The target is the putative flagellum biosynthesis repressor FlbT from Alphaproteobacteria, possibly a single domain of it: MPLKLTLRRNEKILIGNAVLQNGDAKSEFVVLNHVPVLREKDMMTEEQADTVAKKIYYTILNMYVSPEQERSFHNFYFLLLKQMLVMPLGDEGLDLMMETSEHIIAGDHYKALKSCKKLIDYEAEVLSHGE

The starting binder is an antibody Fv: VH: EVQLQQSGAELVKPGASVKLSCTASGFSYDRHFIHWVKQRPEKGLEWIGRILMQVGLTKYDPKFQDKATITADTSSNTAYLQLSSLTSEDTAVYYCAGLTKSYNFYWGQGTTLTVSS VL: DIQMTQSPASLSASVGETVTITCRASGNIGDKLAWYQQKQGKSPQLLVYNADKLGDGVPSRFSGSGSGTQYSLKINSLQPEDFGSYYCQHYFRLILTFGGGTKLEIK

Folding the sequences together gives this model.
């Protein structure tokens, strides 16, 4: 299905492997083919990925936008998952890690990003208690 | 394509333990969720548990927590199901099933376990 | 724990008929539902995944439908090779739970 997008002034968006920034006025357009699309609020830079869960998110983002390099990021994902297993996670954290891994194995990187956002929020809650 | 090859039939005595195997082969991903499922004669399918092969993380159905141990050997792409303190109620066909791309499940051929004195 | 209630437990039909098998989940499973056919002595064979997606090589006379807690498998124009057992299965949160099964017999 074609995807209709409305961008606010100066809003950033990822389309394919390009990051675009809208101009000073609202814009509307339609993406006619299947490409990665990611709104500004869902973007993350390498510098922003300063926790294990955020590094996992960044890794999934690279799988999503660079499908031909998926295999190398796939291996890095599982290395980071092992690092996160060292943390004192409860059942909710383990469930979120498993949900994210289900989507990675199934090749649905957009759903993996969505579940990993919940994991980032959970990690922040856990770290606030252990700081 | 993706194949799950299970170990052969077992005939064991009550009170013993058994270890069943499930090996992924072909052009499959070597990084899977492997599930174990029990089917008794003329009965339905019961989930025992699963393992994420790459990290060894497991989850069990509560009624199998004290019966079953699921492990993995990533060098051979093999998952194992160990059943302890065997009784006649453990007589069943045991399947492994792997989650692959597009949320598809691939099933092994099954291993028949007979517990008999 | 989300339970699956599958009905009917057995069903007799003639070749060429259309049959429907249903499954009800005790909670929302997010359309993470599969249907399987199992012939005697064989492993389960995937028919439908994600509630309404046909597995590779599955004839188009099979279709899945439903959402939330109510799901159905429909077999149009029943063929002789379609008799056997049918199971629904959820895989919500990577826990597998199976329906009780439906034995489909040819009249």
């Amino acid at each position: 299905m074609p995807l209709k997008l409305t961008l606010r002034r100066n809003e950033k968006i990822l389309i394919g492997n390009a990051v675009l920034q809208n101009g000073d006025a609202k814009s509307e357009f339609v993406v006619l083919n299947h490409v990665p699309v990611l709104r500004e609020k869902d973007m993350m830079t390498e510098e922003q990925a300063d926790t294990v869960a955020k590094k996992i998110y960044y890794t999934i983002l690279n799988m999503y936008v660079s499908p031909e390099q998926e295999r190398s990021f796939h291996n890095f994902y599982f290395l980071l998952l092992k690092q996160m297993l060292v943390m004192p996670l409860g059942d909710e954290g383990l469930d979120l890690m498993m949900e994210t891994s289900e989507h990675i194995i199934a090749g649905d990187h957009y759903k993996a990003l969505k579940s990993c956002k919940k994991l980032i929020d959970y990690e922040a809650e856990v770290l606030s208690h252990g700081e | 394509e993706v194949q799950l090859q299970q170990s052969g039939a077992e005939l064991v005595k009550p009170g013993a333990s058994v270890k069943l195997s499930c090996t992924a082969s072909g052009f499959s991903y070597d990084r899977h969720f492997i599930h174990w499922v029990k089917q008794r004669p003329e009965k339905g399918l019961e989930w025992i548990g699963r393992i994420l092969m790459q990290v060894g993380l497991t989850k069990y159905d509560p009624k199998f927590q004290d019966k079953a141990t699921i492990t993995a050997d990533t060098s051979s792409n093999t998952a194992y199901l160990q059943l302890s303190s065997l009784t006649s109620e453990d007589t069943a066909v045991y399947y492994c099933a792997g989650l692959t791309k597009s949320y598809n499940f691939y099933w092994g051929q099954g291993t028949t376990l007979t517990v008999s004195s | 724990d989300i339970q699956m209630t599958q009905s009917p437990a057995s069903l007799s039909a003639s070749v060429g008929e259309t049959v429907t098998i249903t499954c009800r989940a005790s909670g929302n499973i997010g359309d993470k539902l599969a249907w399987y056919q199992q012939k005697q002595g064989k492993s389960p064979q995937l028919l439908v995944y994600n509630a309404d997606k046909l597995g590779d090589g599955v004839p188009s006379r099979f279709s899945g439908s439903g959402s939330g807690t109510q799901y159905s498998l429909k077999i149009n124009s029943l063929q002789p090779e379609d008799f056997g057992s049918y199971y629904c299965q959820h895989y919500f949160r990577l826990i597998l739970t199976f329906g009780g099964g439906t034995k489909l017999e040819i009249k």

The site is a mostly helical surface of FlbT that mixes nonpolar residues such as Phe78, Met98 and Ile105 with polar and charged ones such as Glu102, His103 and Asp108. Binder residues are marked heavy-chain or light-chain, and numbering runs sequentially along each chain. All structures and outcomes here are computed, and none has been tested in the laboratory.

What happens when heavy-chain leucine 99 and threonine 100, both in CDR-H3, change to valine? The candidate is a poorer predicted binder, and the starting design stays. Heavy-chain Leu99 rests against target Glu102, while heavy-chain Thr100 only grazes target Ile105 and Ala106. With the valines, the antibody cannot be placed reliably on the target, so there are no new contacts to compare, and neither swap can be blamed alone.

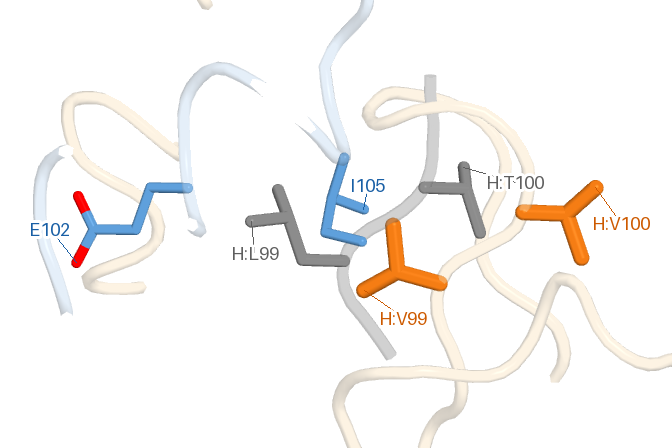
Heavy-chain leucine 99 and threonine 100 to valine, near target Glu102 and Ile105, with old side chains gray, new ones orange and target residues blue. Throughout, dashed lines are the polar contacts of just the one model drawn; the text goes by what most predictions agree on, which may be fewer bonds.

What about changing only heavy-chain threonine 100 to glycine? This is predicted to strengthen binding, and the swap is kept. Glycine brushes target Ile105 and Ala106 just as lightly, but nearby heavy-chain Tyr103 gains a hydrogen bond to target Asp108. The benefit may therefore be indirect, through how the loop settles.

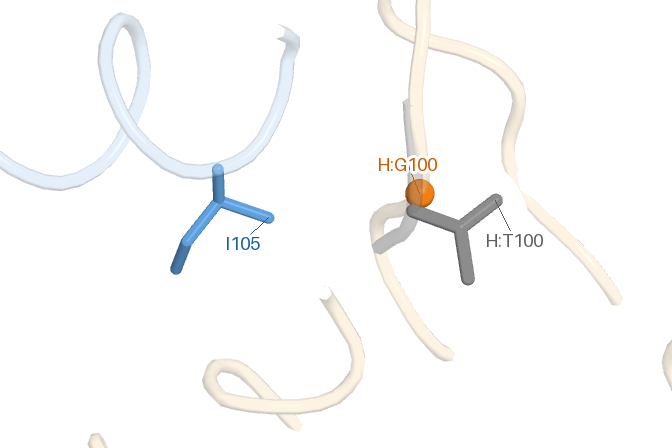
Heavy-chain threonine 100 to glycine, near target Ile105.

How does the design fare with heavy-chain leucine 57 to asparagine in CDR-H2, plus light-chain lysine 32 to aspartate in CDR-L1? It is expected to be a stronger binder, and both swaps carry forward. The asparagine keeps leucine's contact with target Met98 but gives up Leu85. The aspartate replaces a salt bridge to target Glu102 with a close approach of like charges. Elsewhere, heavy-chain Ser28 gains a backbone hydrogen bond to target Arg71, while heavy-chain Gln54 and Val55 leave target Phe78 and Leu85, respectively. These mostly unfavorable-looking changes do not explain the gain, and neither swap can take sole credit.

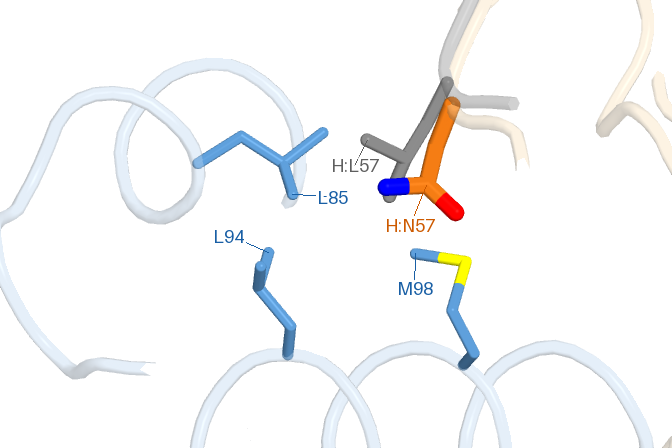
Heavy-chain leucine 57 to asparagine, with target Leu85, Leu94 and Met98.

What follows from changing light-chain leucine 94 to proline in CDR-L3? The candidate is a better predicted binder and becomes the best design so far. Leucine lies against target Met98 and Glu102, whereas proline makes no lasting contact. However, heavy-chain Arg50 now meets target Met98, and light-chain Asp31 and the recently introduced Asp32 form salt bridges with target Lys111. Proline restricts the backbone and may favor a seating of the antibody that brings these charges together.

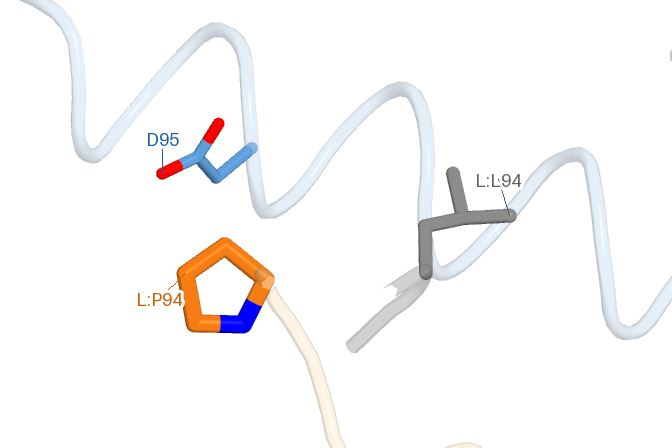
Light-chain leucine 94 to proline, near target Asp95, with the old binder laid onto the new pose.

Does changing heavy-chain arginine 31 to alanine in CDR-H1 matter? Predicted binding is about the same, and arginine stays. Both residues touch target Phe78, which suggests that this contact needs neither a long side chain nor a positive charge.

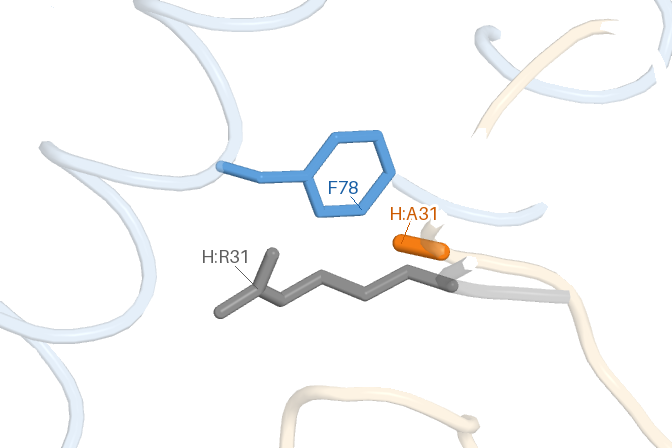
Heavy-chain arginine 31 to alanine, beside target Phe78.

What if heavy-chain serine 102 changes to asparagine in CDR-H3, and light-chain arginine 93 to lysine in CDR-L3? The candidate is expected to bind about equally well, and neither swap is kept. Heavy-chain residue 102 retains its backbone-to-backbone hydrogen bond with target Ala106. Light-chain Arg93 lies along target Asp95, Leu96 and Glu99 and forms a salt bridge with Glu99, while lysine only skims target Glu99 and Glu102. Keeping a positive charge near this acidic patch may soften the loss of close contact.

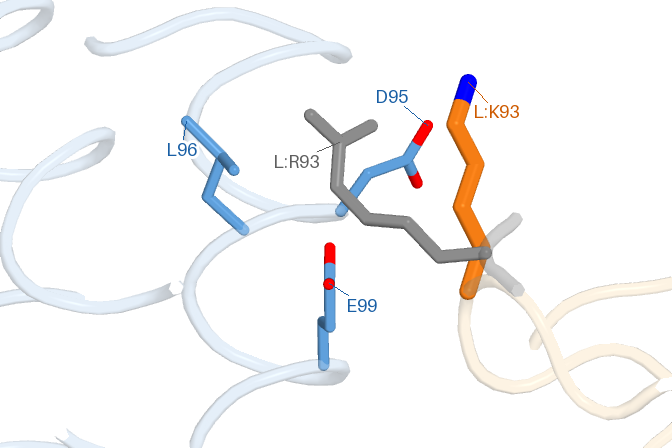
Light-chain arginine 93 to lysine, with target Asp95, Leu96 and Glu99.

What is the effect of light-chain aspartate 31 to serine in CDR-L1? The swap is predicted to weaken binding and is dropped. Aspartate holds target Lys111 through a salt bridge and a backbone hydrogen bond, but the shorter, neutral serine hardly reaches it. Heavy-chain Tyr29 also loses target His74, although heavy-chain Val55 regains target Leu85. The lost charge pairing is the likeliest cause.

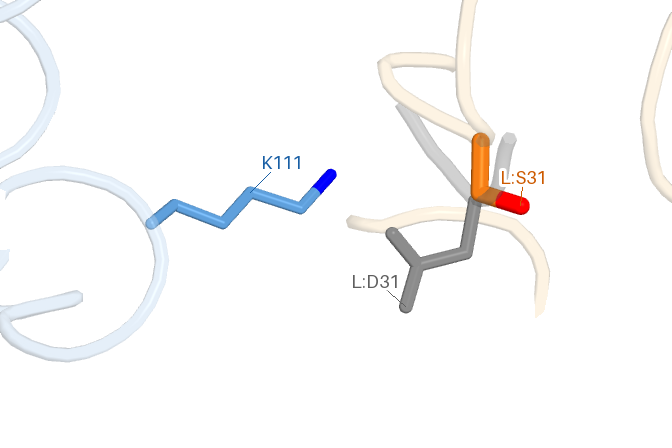
Light-chain aspartate 31 to serine, beside target Lys111.

How does light-chain arginine 93 to proline compare with the best design so far? It gives a poorer predicted binder, so arginine remains. The contacts with target Asp95, Leu96 and Glu99 vanish, leaving a faint touch on Glu102. Heavy-chain Arg50 also leaves target Met98, and light-chain Asn50 loses its hydrogen bond to target Lys111. Since the lysine candidate tolerates losing the salt bridge, the cost here may come from removing the charge altogether or from constraining the loop.

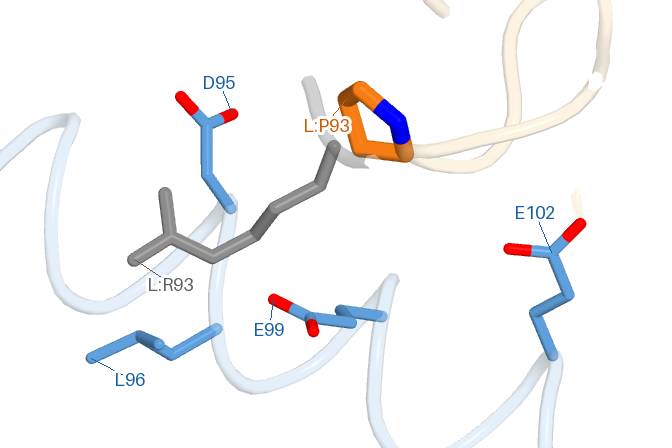
Light-chain arginine 93 to proline, with target Asp95, Leu96, Glu99 and Glu102.

What does heavy-chain arginine 31 to leucine do? It leaves predicted binding essentially unchanged and is not adopted. Leucine nestles against target Tyr77 and Leu81 as well as Phe78, and heavy-chain Gln54 and Val55 recover target Phe78 and Leu85. A nonpolar side chain suits this patch, yet arginine, alanine and leucine all fare alike, so extra packing here seems to add little.

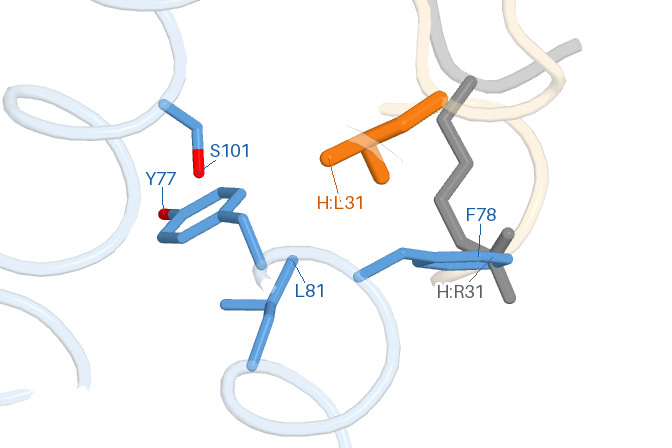
Heavy-chain arginine 31 to leucine, with target Tyr77, Phe78, Leu81 and Ser101.

And heavy-chain serine 102 to asparagine on its own? No real change in binding is expected, and serine stays. The hydrogen bond to target Ala106 joins backbone atoms, which either residue can supply.

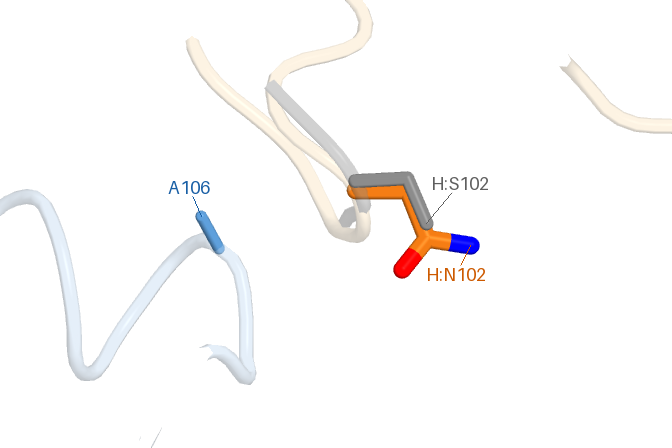
Heavy-chain serine 102 to asparagine, beside target Ala106.

What comes of changing heavy-chain glycine 100 to isoleucine? The candidate is a comparable predicted binder, and glycine is retained. Isoleucine also just grazes target Ile105 and Ala106, while heavy-chain Arg50 loses target Met98. Because a bulky, branched residue is tolerated, small size or flexibility alone is an unconvincing explanation for glycine's earlier advantage over threonine.

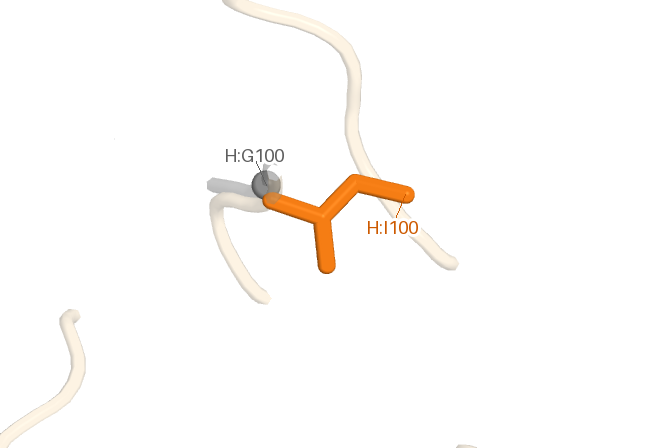
Heavy-chain glycine 100 to isoleucine, with no target residue near enough to draw.

How does light-chain leucine 96 to tyrosine in CDR-L3 turn out? Predicted binding holds level, and the swap is set aside. Leucine has no persistent contact, whereas the longer tyrosine reaches target Glu102, leaning on it and forming a hydrogen bond. The cost of taking these polar groups out of water may offset the new bond.

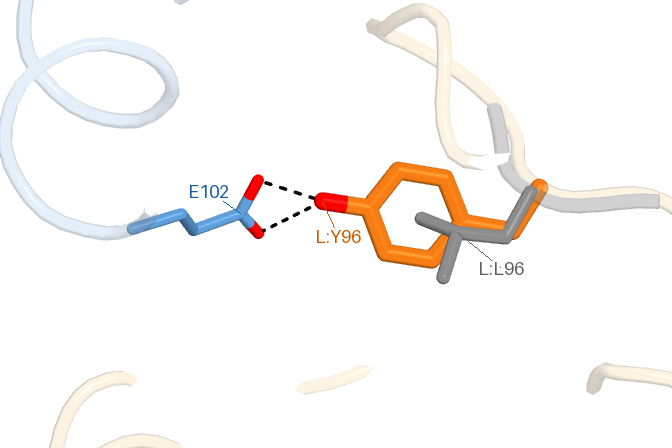
Light-chain leucine 96 to tyrosine, beside target Glu102.

What if heavy-chain tyrosine 29 changes to arginine in CDR-H1? The candidate is expected to be neither stronger nor weaker, so tyrosine stays. Its ring lies against target Arg71 and His74. Arginine gives up target Arg71 but keeps His74, adding a hydrogen bond to it and a salt bridge with target Glu70. This looks like an even trade of packing for polar interactions.

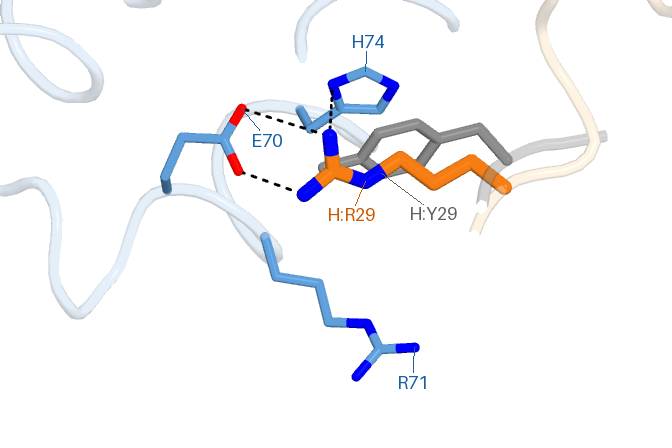
Heavy-chain tyrosine 29 to arginine, with target Glu70, Arg71 and His74.

What is the result of heavy-chain tyrosine 103 to phenylalanine in CDR-H3? The candidate is a far poorer predicted binder and is discarded. Tyrosine fits against target His103, Ala106 and Asp108, with hydrogen bonds to His103 and Asp108. Phenylalanine keeps only the Ala106 contact. Heavy-chain Tyr29 also loses target Arg71 and His74, while heavy-chain Val55 and Lys101 pick up target Leu85 and Ala106. As the swap removes just a hydroxyl, that group probably anchors the ring.

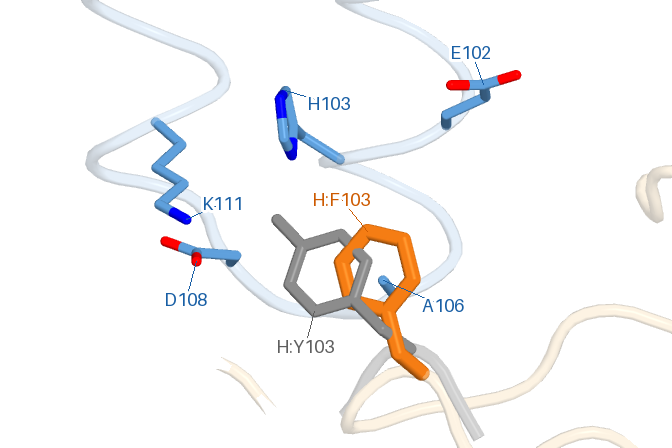
Heavy-chain tyrosine 103 to phenylalanine, with target Glu102, His103, Ala106, Asp108 and Lys111.

How about heavy-chain tyrosine 103 to leucine? This is predicted to weaken binding greatly, and tyrosine again stays. Leucine touches target Glu102 and Ala106, but the hydrogen bonds to target His103 and Asp108 are gone, as is that between light-chain Asn50 and target Lys111. New packing by heavy-chain Leu52 on target Phe78, and heavy-chain Val55 on target Lys82 and Leu85, does not compensate. Nonpolar bulk, aromatic or otherwise, appears insufficient here.

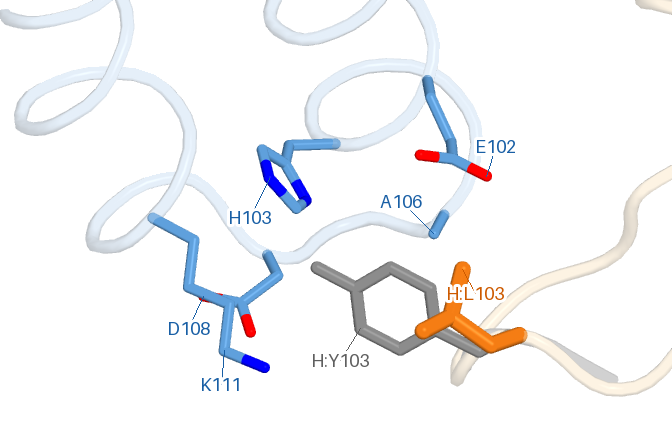
Heavy-chain tyrosine 103 to leucine, with target Glu102, His103, Ala106, Asp108 and Lys111.

Where does heavy-chain phenylalanine 33 to isoleucine in CDR-H1 lead? A weaker binder is expected, and the swap is rejected. The ring spans target Met98, Ser101, Glu102 and Ile105, while isoleucine reaches only Glu102 and Ile105. Heavy-chain Tyr29 loses target Arg71, and heavy-chain Val55 gains target Leu85. A broad ring seems to cover these successive helical turns better than a branched chain.

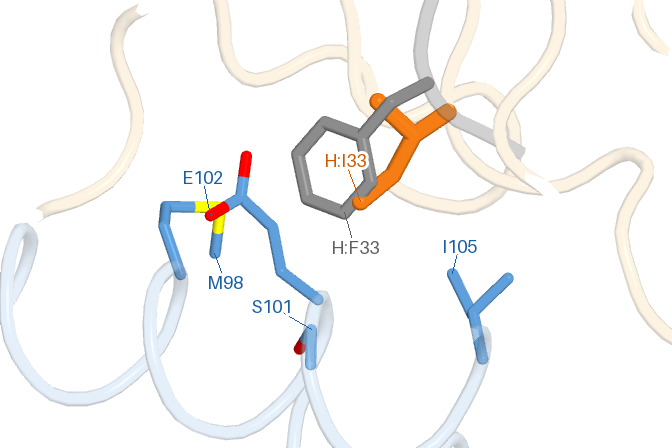
Heavy-chain phenylalanine 33 to isoleucine, with target Met98, Ser101, Glu102 and Ile105.

What happens with heavy-chain phenylalanine 33 to valine? This too is a poorer predicted binder, and phenylalanine remains. Valine touches only target Ile105. Heavy-chain Tyr29, Arg31 and Asn57 lose target Arg71, Phe78 and Met98, respectively, though heavy-chain Val55 again gains target Leu85. Both replacements are hydrophobic, so the ring's size and shape probably matter.

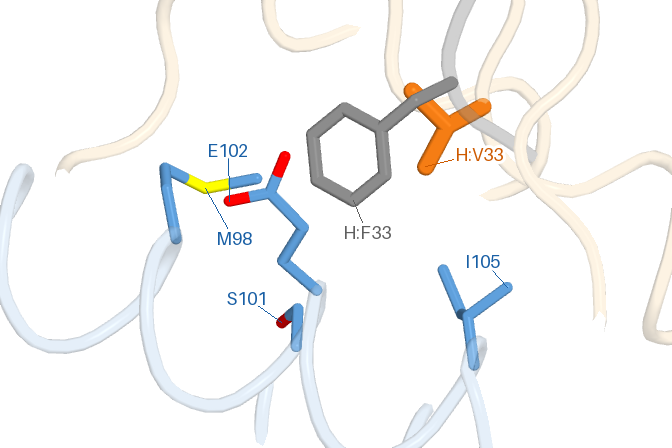
Heavy-chain phenylalanine 33 to valine, with target Met98, Ser101, Glu102 and Ile105.

The best design overall carries heavy-chain leucine 57 to asparagine and threonine 100 to glycine, with light-chain lysine 32 to aspartate and leucine 94 to proline. It is a far better predicted binder than the start, and its interface is modelled with moderate confidence.

Its sequence is: VH: EVQLQQSGAELVKPGASVKLSCTASGFSYDRHFIHWVKQRPEKGLEWIGRILMQVGNTKYDPKFQDKATITADTSSNTAYLQLSSLTSEDTAVYYCAGLGKSYNFYWGQGTTLTVSS VL: DIQMTQSPASLSASVGETVTITCRASGNIGDDLAWYQQKQGKSPQLLVYNADKLGDGVPSRFSGSGSGTQYSLKINSLQPEDFGSYYCQHYFRPILTFGGGTKLEIK

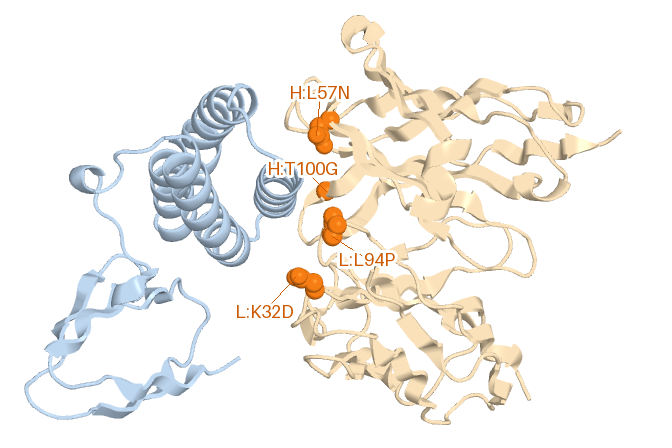
The whole final complex, with the target pale blue, the binder pale orange and side chains that differ from the start as orange spheres.

Against this face of FlbT, the predictions most strongly favor heavy-chain Tyr103, whose ring and hydroxyl suit target His103, Ala106 and Asp108. They also favor a broad aromatic ring at heavy-chain 33, over the target helix from Met98 to Ile105. On the light chain they favor matching charges: aspartate at 31 facing target Lys111, probably helped by aspartate at 32, and a positive residue at 93 near target Glu99. Proline is preferred to leucine at light-chain 94, apparently for indirect reasons, while heavy-chain Asn57 is supported only together with light-chain Asp32.

There is more latitude at heavy-chain 29, 31 and 102 and light-chain 96, and at heavy-chain 100 isoleucine serves about as well as glycine. The predictions argue against a purely nonpolar residue at heavy-chain 103, smaller branched residues at heavy-chain 33, paired valines at heavy-chain 99 and 100, serine at light-chain 31 and proline at light-chain 93. They reward preserving the aromatic anchors and charge pairings more than simply adding contacts.